User: The site on this target mixes greasy side chains with acidic ones, so a binder has to cover the first without leaving the second buried and unpaired. How does a 92-residue minibinder handle that? The target is an XRE family transcriptional regulator from Novosphingobium, possibly just one domain of it.

Target sequence: MPRTLPMSPGTYLRLRREAADLPLPVLAAQVAGAPDRLRPVTAGDRLELQRRIEAAERDEAPLTMPQAALLRRAFPFELGVYELLLLRHQAGPGNCLPEPQLCRFCGCSWHDCCATTSGRPCAWVEGDPTLCTACARRAEAQARQTEREPA

Starting binder: NEPTVEEEIKELMDKYIPDTKEGKELKKKMERVLKRMGKNPESDPHYYQALRYFLIQIARLSQSGGSKEKIEEFEKEMNEFLDKVEKKLDEQ

Computed backbone of the complex, before any changes:
Amino acid sequence: MPRTLPMSPGTYLRLRREAADLPLPVLAAQVAGAPDRLRPVTAGDRLELQRRIEAAERDEAPLTMPQAALLRRAFPFELGVYELLLLRHQAGPGNCLPEPQLCRFCGCSWHDCCATTSGRPCAWVEGDPTLCTACARRAEAQARQTEREPA
Amino acid sequence: NEPTVEEEIKELMDKYIPDTKEGKELKKKMERVLKRMGKNPESDPHYYQALRYFLIQIARLSQSGGSKEKIEEFEKEMNEFLDKVEKKLDEQ
Repeated sequence: MPRTLPMSPGTYLRLRREAADLPLPVLAAQVAGAPDRLRPVTAGDRLELQRRIEAAERDEAPLTMPQAALLRRAFPFELGVYELLLLRHQAGPGNCLPEPQLCRFCGCSWHDCCATTSGRPCAWVEGDPTLCTACARRAEAQARQTEREPA
Repeated sequence: NEPTVEEEIKELMDKYIPDTKEGKELKKKMERVLKRMGKNPESDPHYYQALRYFLIQIARLSQSGGSKEKIEEFEKEMNEFLDKVEKKLDEQ
């Protein structure tokens, strides 16, 4: 089995945004239109922000922490996790910085768990510290739905 | 005028690491390592952010009534990180 690569800071942002079902243009519009702005938002402002977020998700140009804080207003993710992933990414292999425990499919963490209808927080699947129970349940529900549609 | 990351770490440590035997030992180690980091200009400033990360996780679990087992896991991971930092400082 090939080795699992550490989650990049850009992948973390993308997974958390996708878990919120939030397309990039919508995110950019929400952040650009935040109520504390002192001037009207232009289409150029939104496009520039969209490009900035896209580059960060591709690990081409990281967000600054103030920029990440603005994004946090629009969808849930942990600023401390993002910062640590950035530091690990910049330090390269062999650094002694800690690695946060994250779900490989949704990027959830202990304090930023998946929303459930029951209100119970997600946990980690036994024997798989990179898979949360919410993602496992989602996969089971999809499999059950497929079984209901026999040819 | 704003608190430094080191000052924030000390505040979090004092508030959320209990005065048990194990907690006192952890605080003593953390204070020793912080002192060594401050005296070494080649010390990686990112170590402060990593310590803050651990303490914020512990604080949030404590505030939410989270599992003592998980709090102890974060304390253990932080203790191991401090050992790694000291080893790096010894190599400098």

Advisor: All structures and outcomes here are computed, so any change in binding is a prediction that has not been measured.

The binder starts with helix 3 lying across the site. Its H46, Q49, A50, Y53 and F54 cover a nonpolar patch made of target L84, L87, L97 and P98. Binder R52 and R60 form salt bridges with target E83 and E78, while Q57 and L61 meet target H111. From helix 4, binder F81 rests on the target's C96 to P98 loop and K70 on its W110. Each round mutates the working design, the best so far, and is compared with it.

User: What happens with Y53M+F54Y?

Advisor: It ranks lower and is not carried forward. In the starting design, these neighboring rings on helix 3 lie against target L84 and P98. Methionine gives up a broad aromatic face, and tyrosine brings a hydroxyl to a nonpolar spot. Either could hurt, but the variant has no reliable pose to show which.

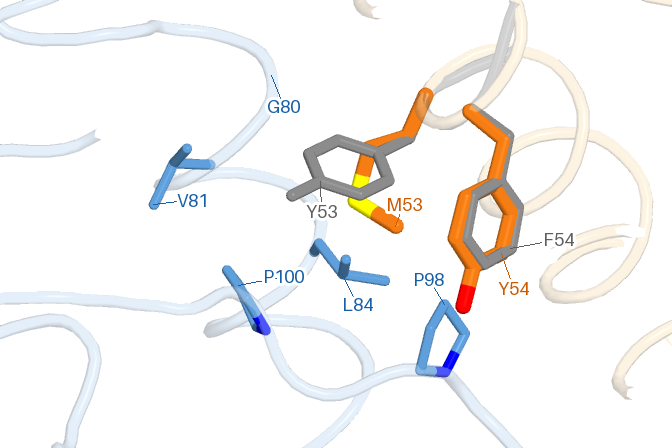
Y53M+F54Y laid onto the earlier pose near target L84 and P98, with old side chains gray, new ones orange and target residues blue. These views use one predicted model apiece and draw its polar contacts as dashes; the discussion ignores those that don't recur across predictions.

User: And K70W+F74L, on helix 4?

Advisor: This pair ranks lower too. Binder K70 lies against target W110, which F74 only grazes. Pairing tryptophans may sound attractive, but lysine's long, flexible chain can already cover an indole ring, and a rigid replacement may not fit. The new placement is too uncertain to check that.

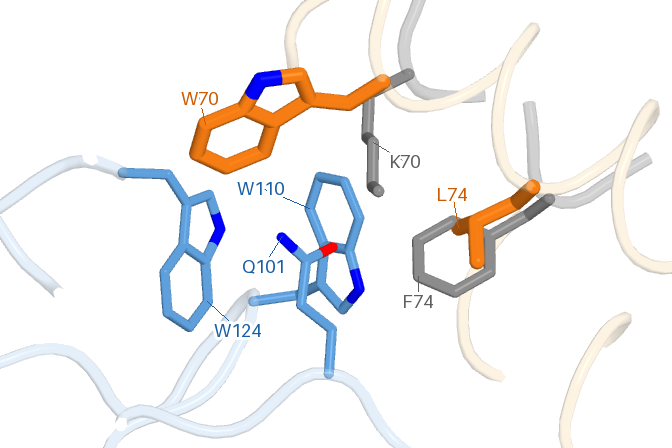
K70W+F74L beside target Q101, W110 and W124.

User: How does H46P+R60K do?

Advisor: It ranks higher and becomes the working design. Proline, near the start of helix 3, touches target L87 and L97 as histidine did. Lysine keeps arginine's salt bridge to target E78 and its contact with H111. With the partners unchanged, the cause is unclear, though proline is often comfortable in a helix's first turn and offers the leucines a less polar surface.

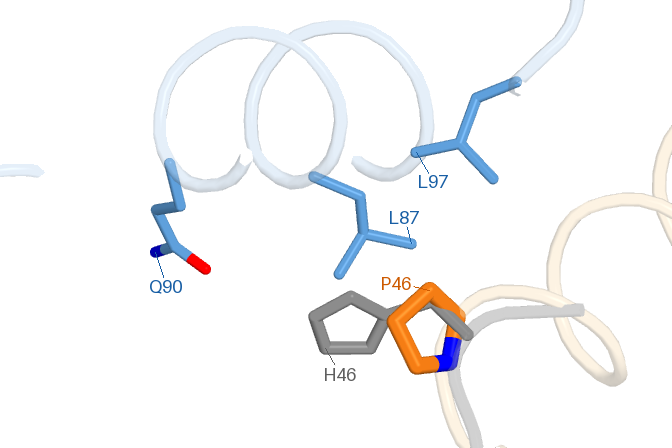
H46P with target L87, Q90 and L97.

User: What about Q49Y+Q57T+K70N?

Advisor: The variant ranks lower. Binder Y49 still meets target E83 and L87, and N70 still meets W110. The shorter T57 keeps a hydrogen bond to target H111 and picks up W110, but loses glutamine's bonds to E78 and the H111 backbone. Binder Y53 gains contact with H111 while L61 loses it. The thinner hydrogen bonding is a plausible cost, though not an isolated one.

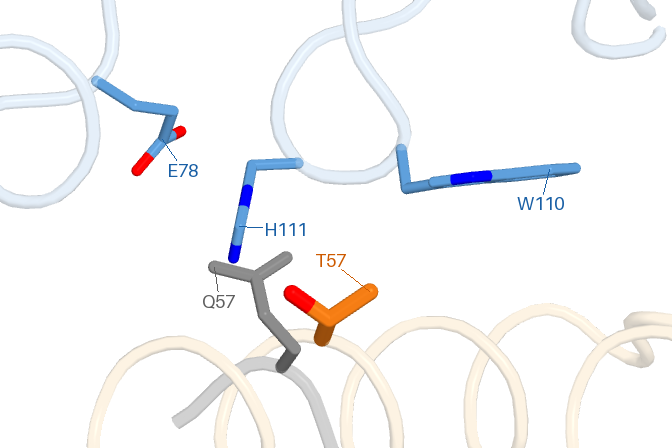
Q57T with target E78, W110 and H111.

User: What comes of Y47S+Q57E?

Advisor: It ranks far lower, with no dependable pose. Serine is too small to replace binder Y47's cover over target C96 and L97. Glutamate has glutamine's shape but lacks its amide hydrogen-bond donor, and it would put a negative charge near target E78. Both changes could contribute.

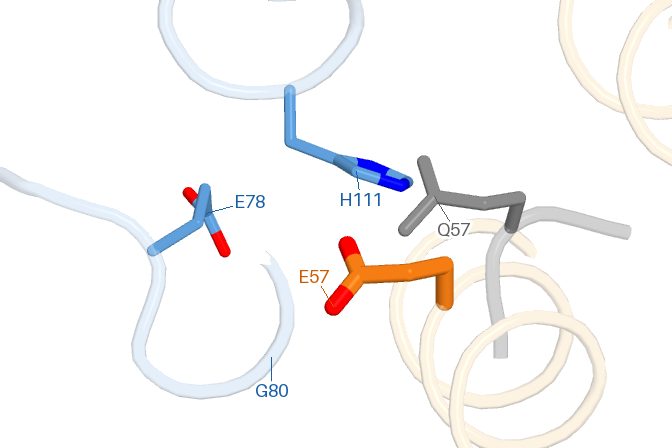
Q57E near target E78, G80 and H111.

User: Where does Q49M+L61I+K88H land?

Advisor: Far lower than the working design. Before the change, binder Q49 lies against target E83 and L87, L61 against H111, and K88 just brushes C96. Methionine removes a polar group beside an acid, and isoleucine branches close to the helix backbone. These look like modest changes, and without a trustworthy pose the size of the drop is unexplained.

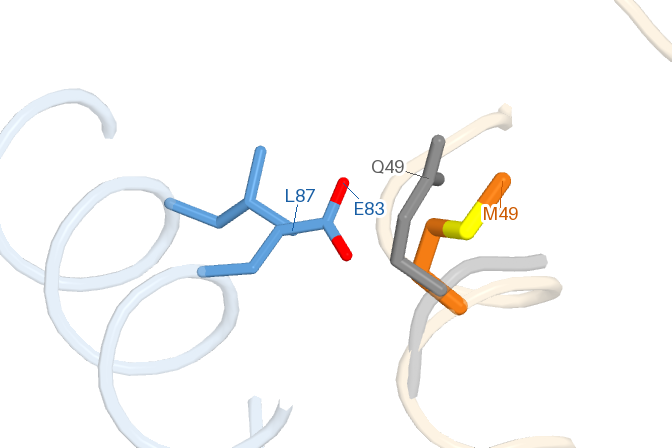
Q49M beside target E83 and L87.

User: And F54Y+L61I+K70I?

Advisor: That combination ranks lower. The mutated residues keep their target partners: Y54 on P98, I61 on H111 and I70 on W110. The contacts therefore don't account for the result. The added hydroxyl or the branched isoleucines may simply fit the same surfaces less well.

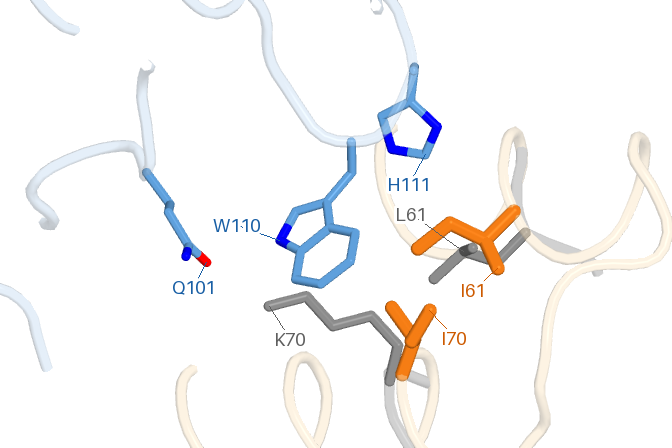
K70I and L61I with target Q101, W110 and H111.

User: What does P46K+Y47N+K60L do?

Advisor: The design ranks far lower, and its position on the target becomes uncertain. Binder P46 and Y47 together cover target L87, C96 and L97, and both turn into more polar residues. Further along helix 3, leucine cannot replace K60's salt bridge to target E78. The likely trouble is a double mismatch, with polar groups facing the greasy patch and a greasy one facing an acid.

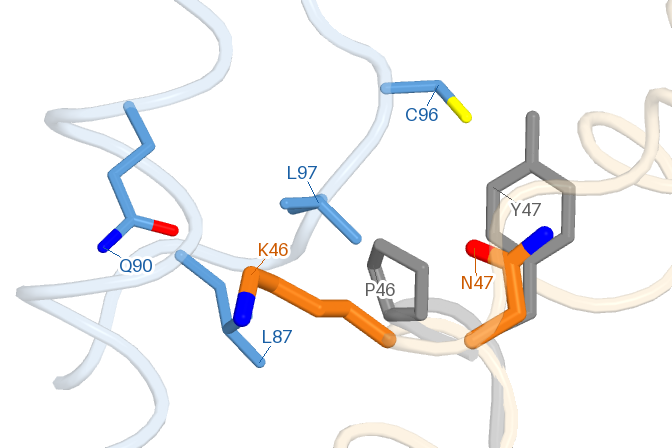
P46K and Y47N laid onto the earlier pose by target L87, C96 and L97.

User: How about Q49K+S67P?

Advisor: This one ranks higher and takes over as the working design. Glutamine touched target E83 and L87, whereas lysine touches just L87 in this model. Its charge may still be welcome near E83. Binder position 67 lies in a loop and has no consistent target contact as either residue, so proline might help by stiffening the loop. The contacts settle neither idea.

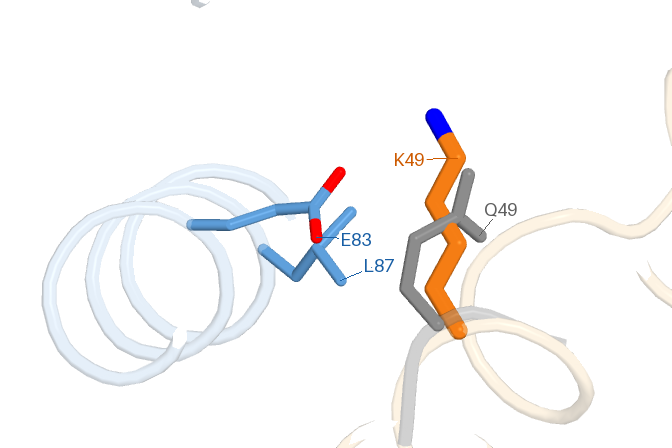
Q49K with target E83 and L87.

User: What is the result of Q57H+F81S?

Advisor: It ranks far lower and yields no credible pose. Binder Q57 hydrogen-bonds to target H111, including its backbone, and a rigid histidine may not reproduce that geometry. Binder F81 spans target C96, L97 and P98 from helix 4, so serine would presumably leave a hollow there.

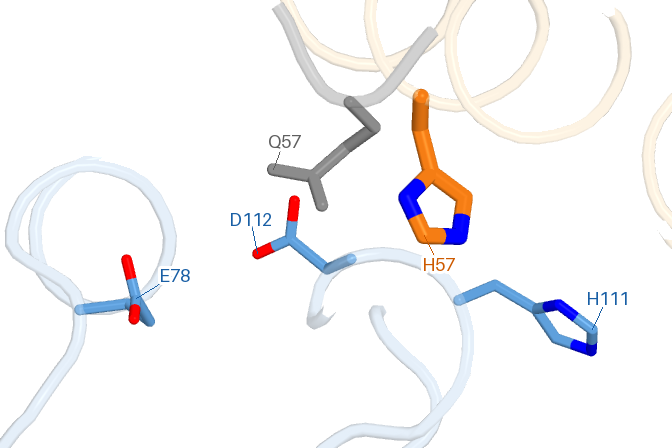
Q57H near target E78, H111 and D112.

User: What if the mutations are K60I+L61R?

Advisor: The ranking is far lower, with no clear placement. The pair shifts a positive charge one residue along the binder, which turns it about a hundred degrees around the helix. Isoleucine cannot pair with target E78 as K60 does, and arginine replaces a compact nonpolar contact with target H111. Where the charge points probably matters more than the net charge.

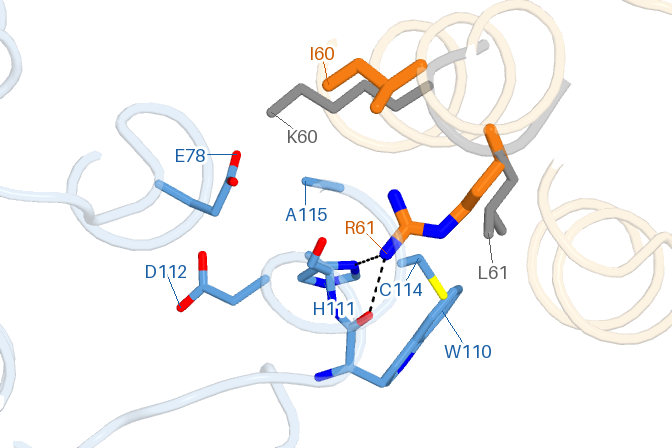
K60I+L61R among target E78, W110, H111 and D112.

User: And L61Q+V85P?

Advisor: Again the design ranks far lower. Glutamine makes binder L61's contact with target H111 polar. Binder V85 hardly reaches target C96, but proline within helix 4 removes a backbone hydrogen bond and could bend the helix that carries F81. No convincing pose emerges, so damage to the fold can't be told apart from damage to the interface.

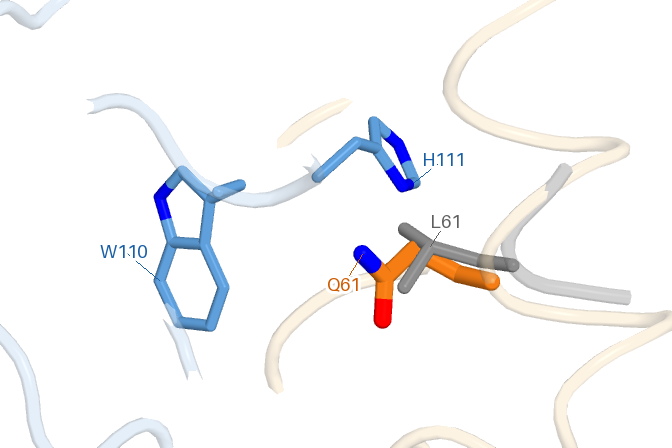
L61Q laid onto the earlier pose beside target W110 and H111.

User: How does Y53M+L61H+K70I fare?

Advisor: It ranks far lower, without a settled pose. Binder Y53 now spreads over target G80, V81 and L84. Glycine leaves an open stretch of helix that a flat ring can cover, perhaps better than a narrow methionine. The binder's contacts with target H111 and W110, made by L61 and K70, are altered too, so the blame can't be assigned.

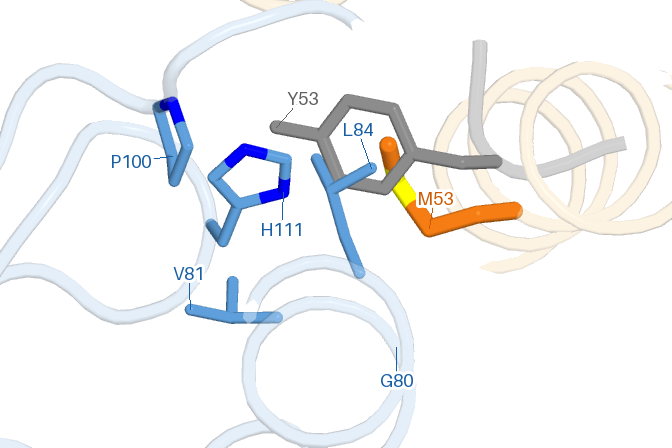
Y53M with target G80, V81 and L84.

User: What about P45L+Y48F+F54L?

Advisor: These rank higher, and the working design takes on all three. Leucine sits against target P98 as phenylalanine did, so that contact needs no aromatic ring. Binder positions 45 and 48 have no lasting target contact before or after, and binder P46 loses touch with target L97. The gain might reflect a snugger fit at P98 or better packing within the binder, but the contacts don't reveal it.

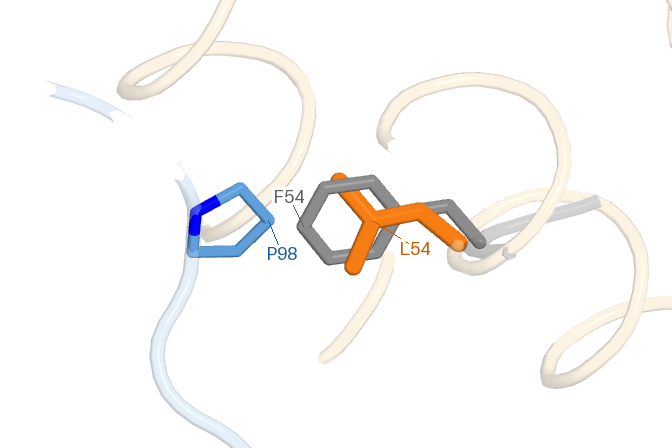
F54L against target P98.

User: What happens with A50I+P67N?

Advisor: It ranks far lower and cannot be placed reliably. Binder A50 sits against target P98, and its small size probably lets helix 3 come close, whereas isoleucine could prop it away. Binder P67 touches target W110 in the current working design, so asparagine may give up both that nonpolar contact and some loop rigidity.

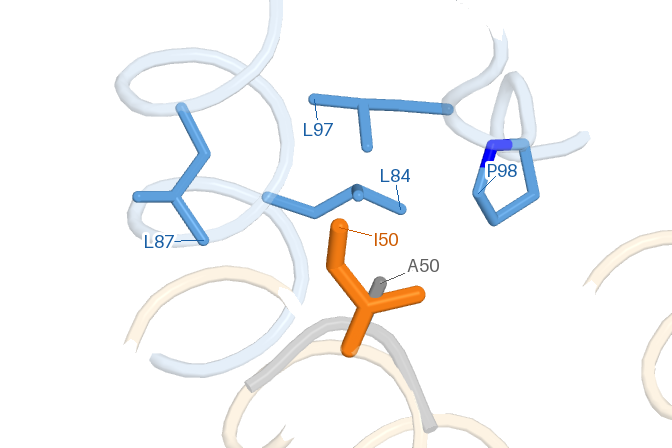
A50I near target L84, L87, L97 and P98.

User: And Y47M+K49R+L61I?

Advisor: The variant ranks lower. Methionine only skims target C96 and L97, where tyrosine sat firmly. Binder K49 now makes a salt bridge with target E83 and touches L87, but arginine keeps only L87 despite carrying the same charge. I61 retains leucine's contacts with target W110 and H111. The losses at 47 and 49 are the visible suspects.

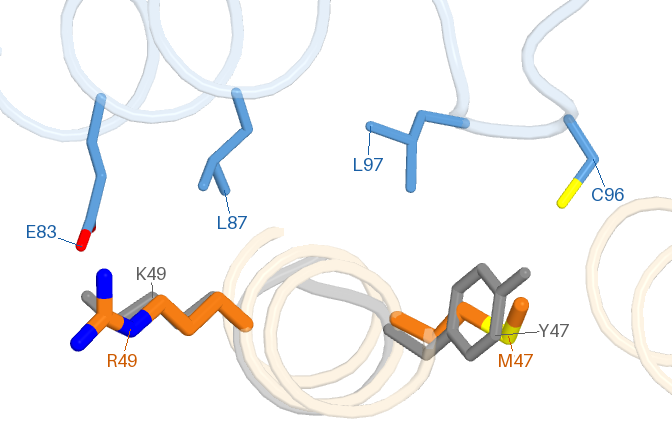
K49R and Y47M with target E83, L87, C96 and L97.

User: What does Y47K+A50F+L61F give?

Advisor: A design that ranks far lower, with its pose in doubt. Lysine replaces the binder ring covering target C96 and L97, and phenylalanines enlarge the residues facing target P98 and the W110 and H111 pair. Crowding seems especially likely at 50, as with isoleucine, although neither mutation there appears alone.

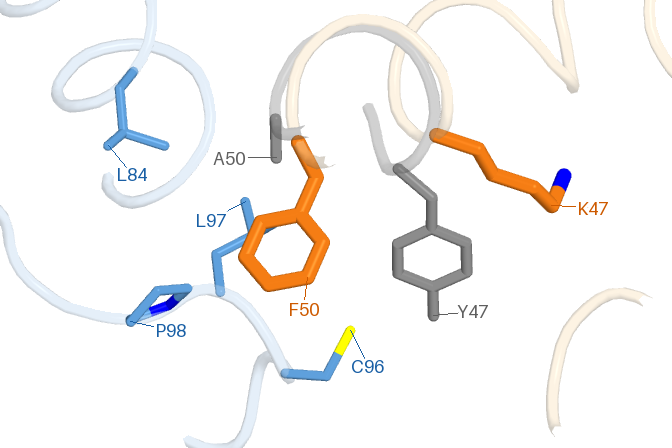
A50F and Y47K near target L84, C96, L97 and P98.

User: How does R52K+Y53W compare?

Advisor: It ranks about level, so the working design stays. Lysine loses arginine's salt bridge to target E83 and finds no regular partner. Tryptophan keeps target G80 and L84 while trading V81 for P100, and binder P46 regains target L97. Gains and losses may cancel, or both mutations may matter little.

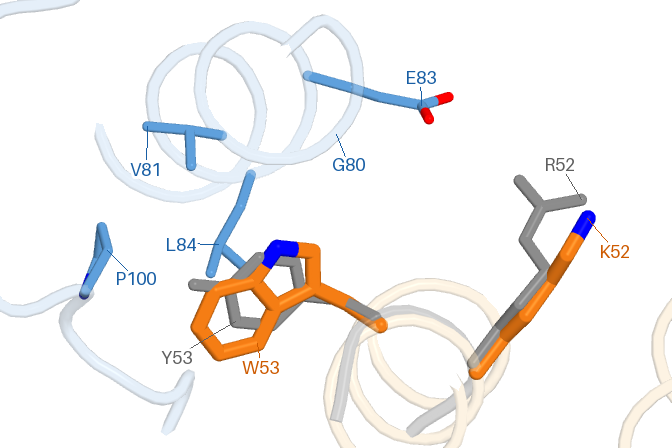
R52K+Y53W with target G80, V81, E83, L84 and P100.

User: Which design comes out best overall?

Advisor: The one carrying P45L+H46P+Y48F+Q49K+F54L+R60K+S67P. It ranks far higher than the start, and its interface is predicted with confidence, though whether it really binds is unknown.

Final binder: NEPTVEEEIKELMDKYIPDTKEGKELKKKMERVLKRMGKNPESDLPYFKALRYLLIQIAKLSQSGGPKEKIEEFEKEMNEFLDKVEKKLDEQ

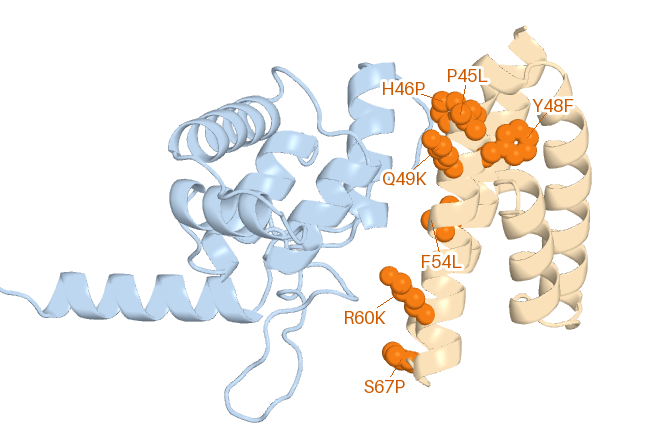
The whole final complex, with the target pale blue, the binder pale orange and side chains that differ from the start as orange spheres.

User: So what does this target want from a binder?

Advisor: The predictions favor a close-fitting nonpolar center with positive charges beside the acids. Since every round changes several residues, the individual preferences are inferences.

On binder helix 3, the favored center has P46 on target L87, a ring at 47 over C96 and L97, and a small A50 and medium-sized L54 against P98. A broad aromatic at 53 covers target G80 and L84, with tryptophan tolerated alongside R52K. Binder F81 and K84 on helix 4 complete the cover of the C96 to P98 loop.

Around that center, binder K49 and R52 pair with target E83, and K60 with E78. Lysine and arginine are not automatically interchangeable, since swapping them at 49 or 52 comes with a lost salt bridge. Binder Q57 supplies a neutral hydrogen-bonding group for target H111, and L61 fits against H111 and W110. Binder P67 and K70 also cover W110, with K70 hydrogen-bonding to target Q101.

The predictions disfavor designs with bulk at binder position 50, an acid at 57, no positive charge at 60, serine at 81 or proline within helix 4. Every variant that replaces binder Y47, Q57, L61 or K70 ranks lower, even when the change is as mild as leucine to isoleucine.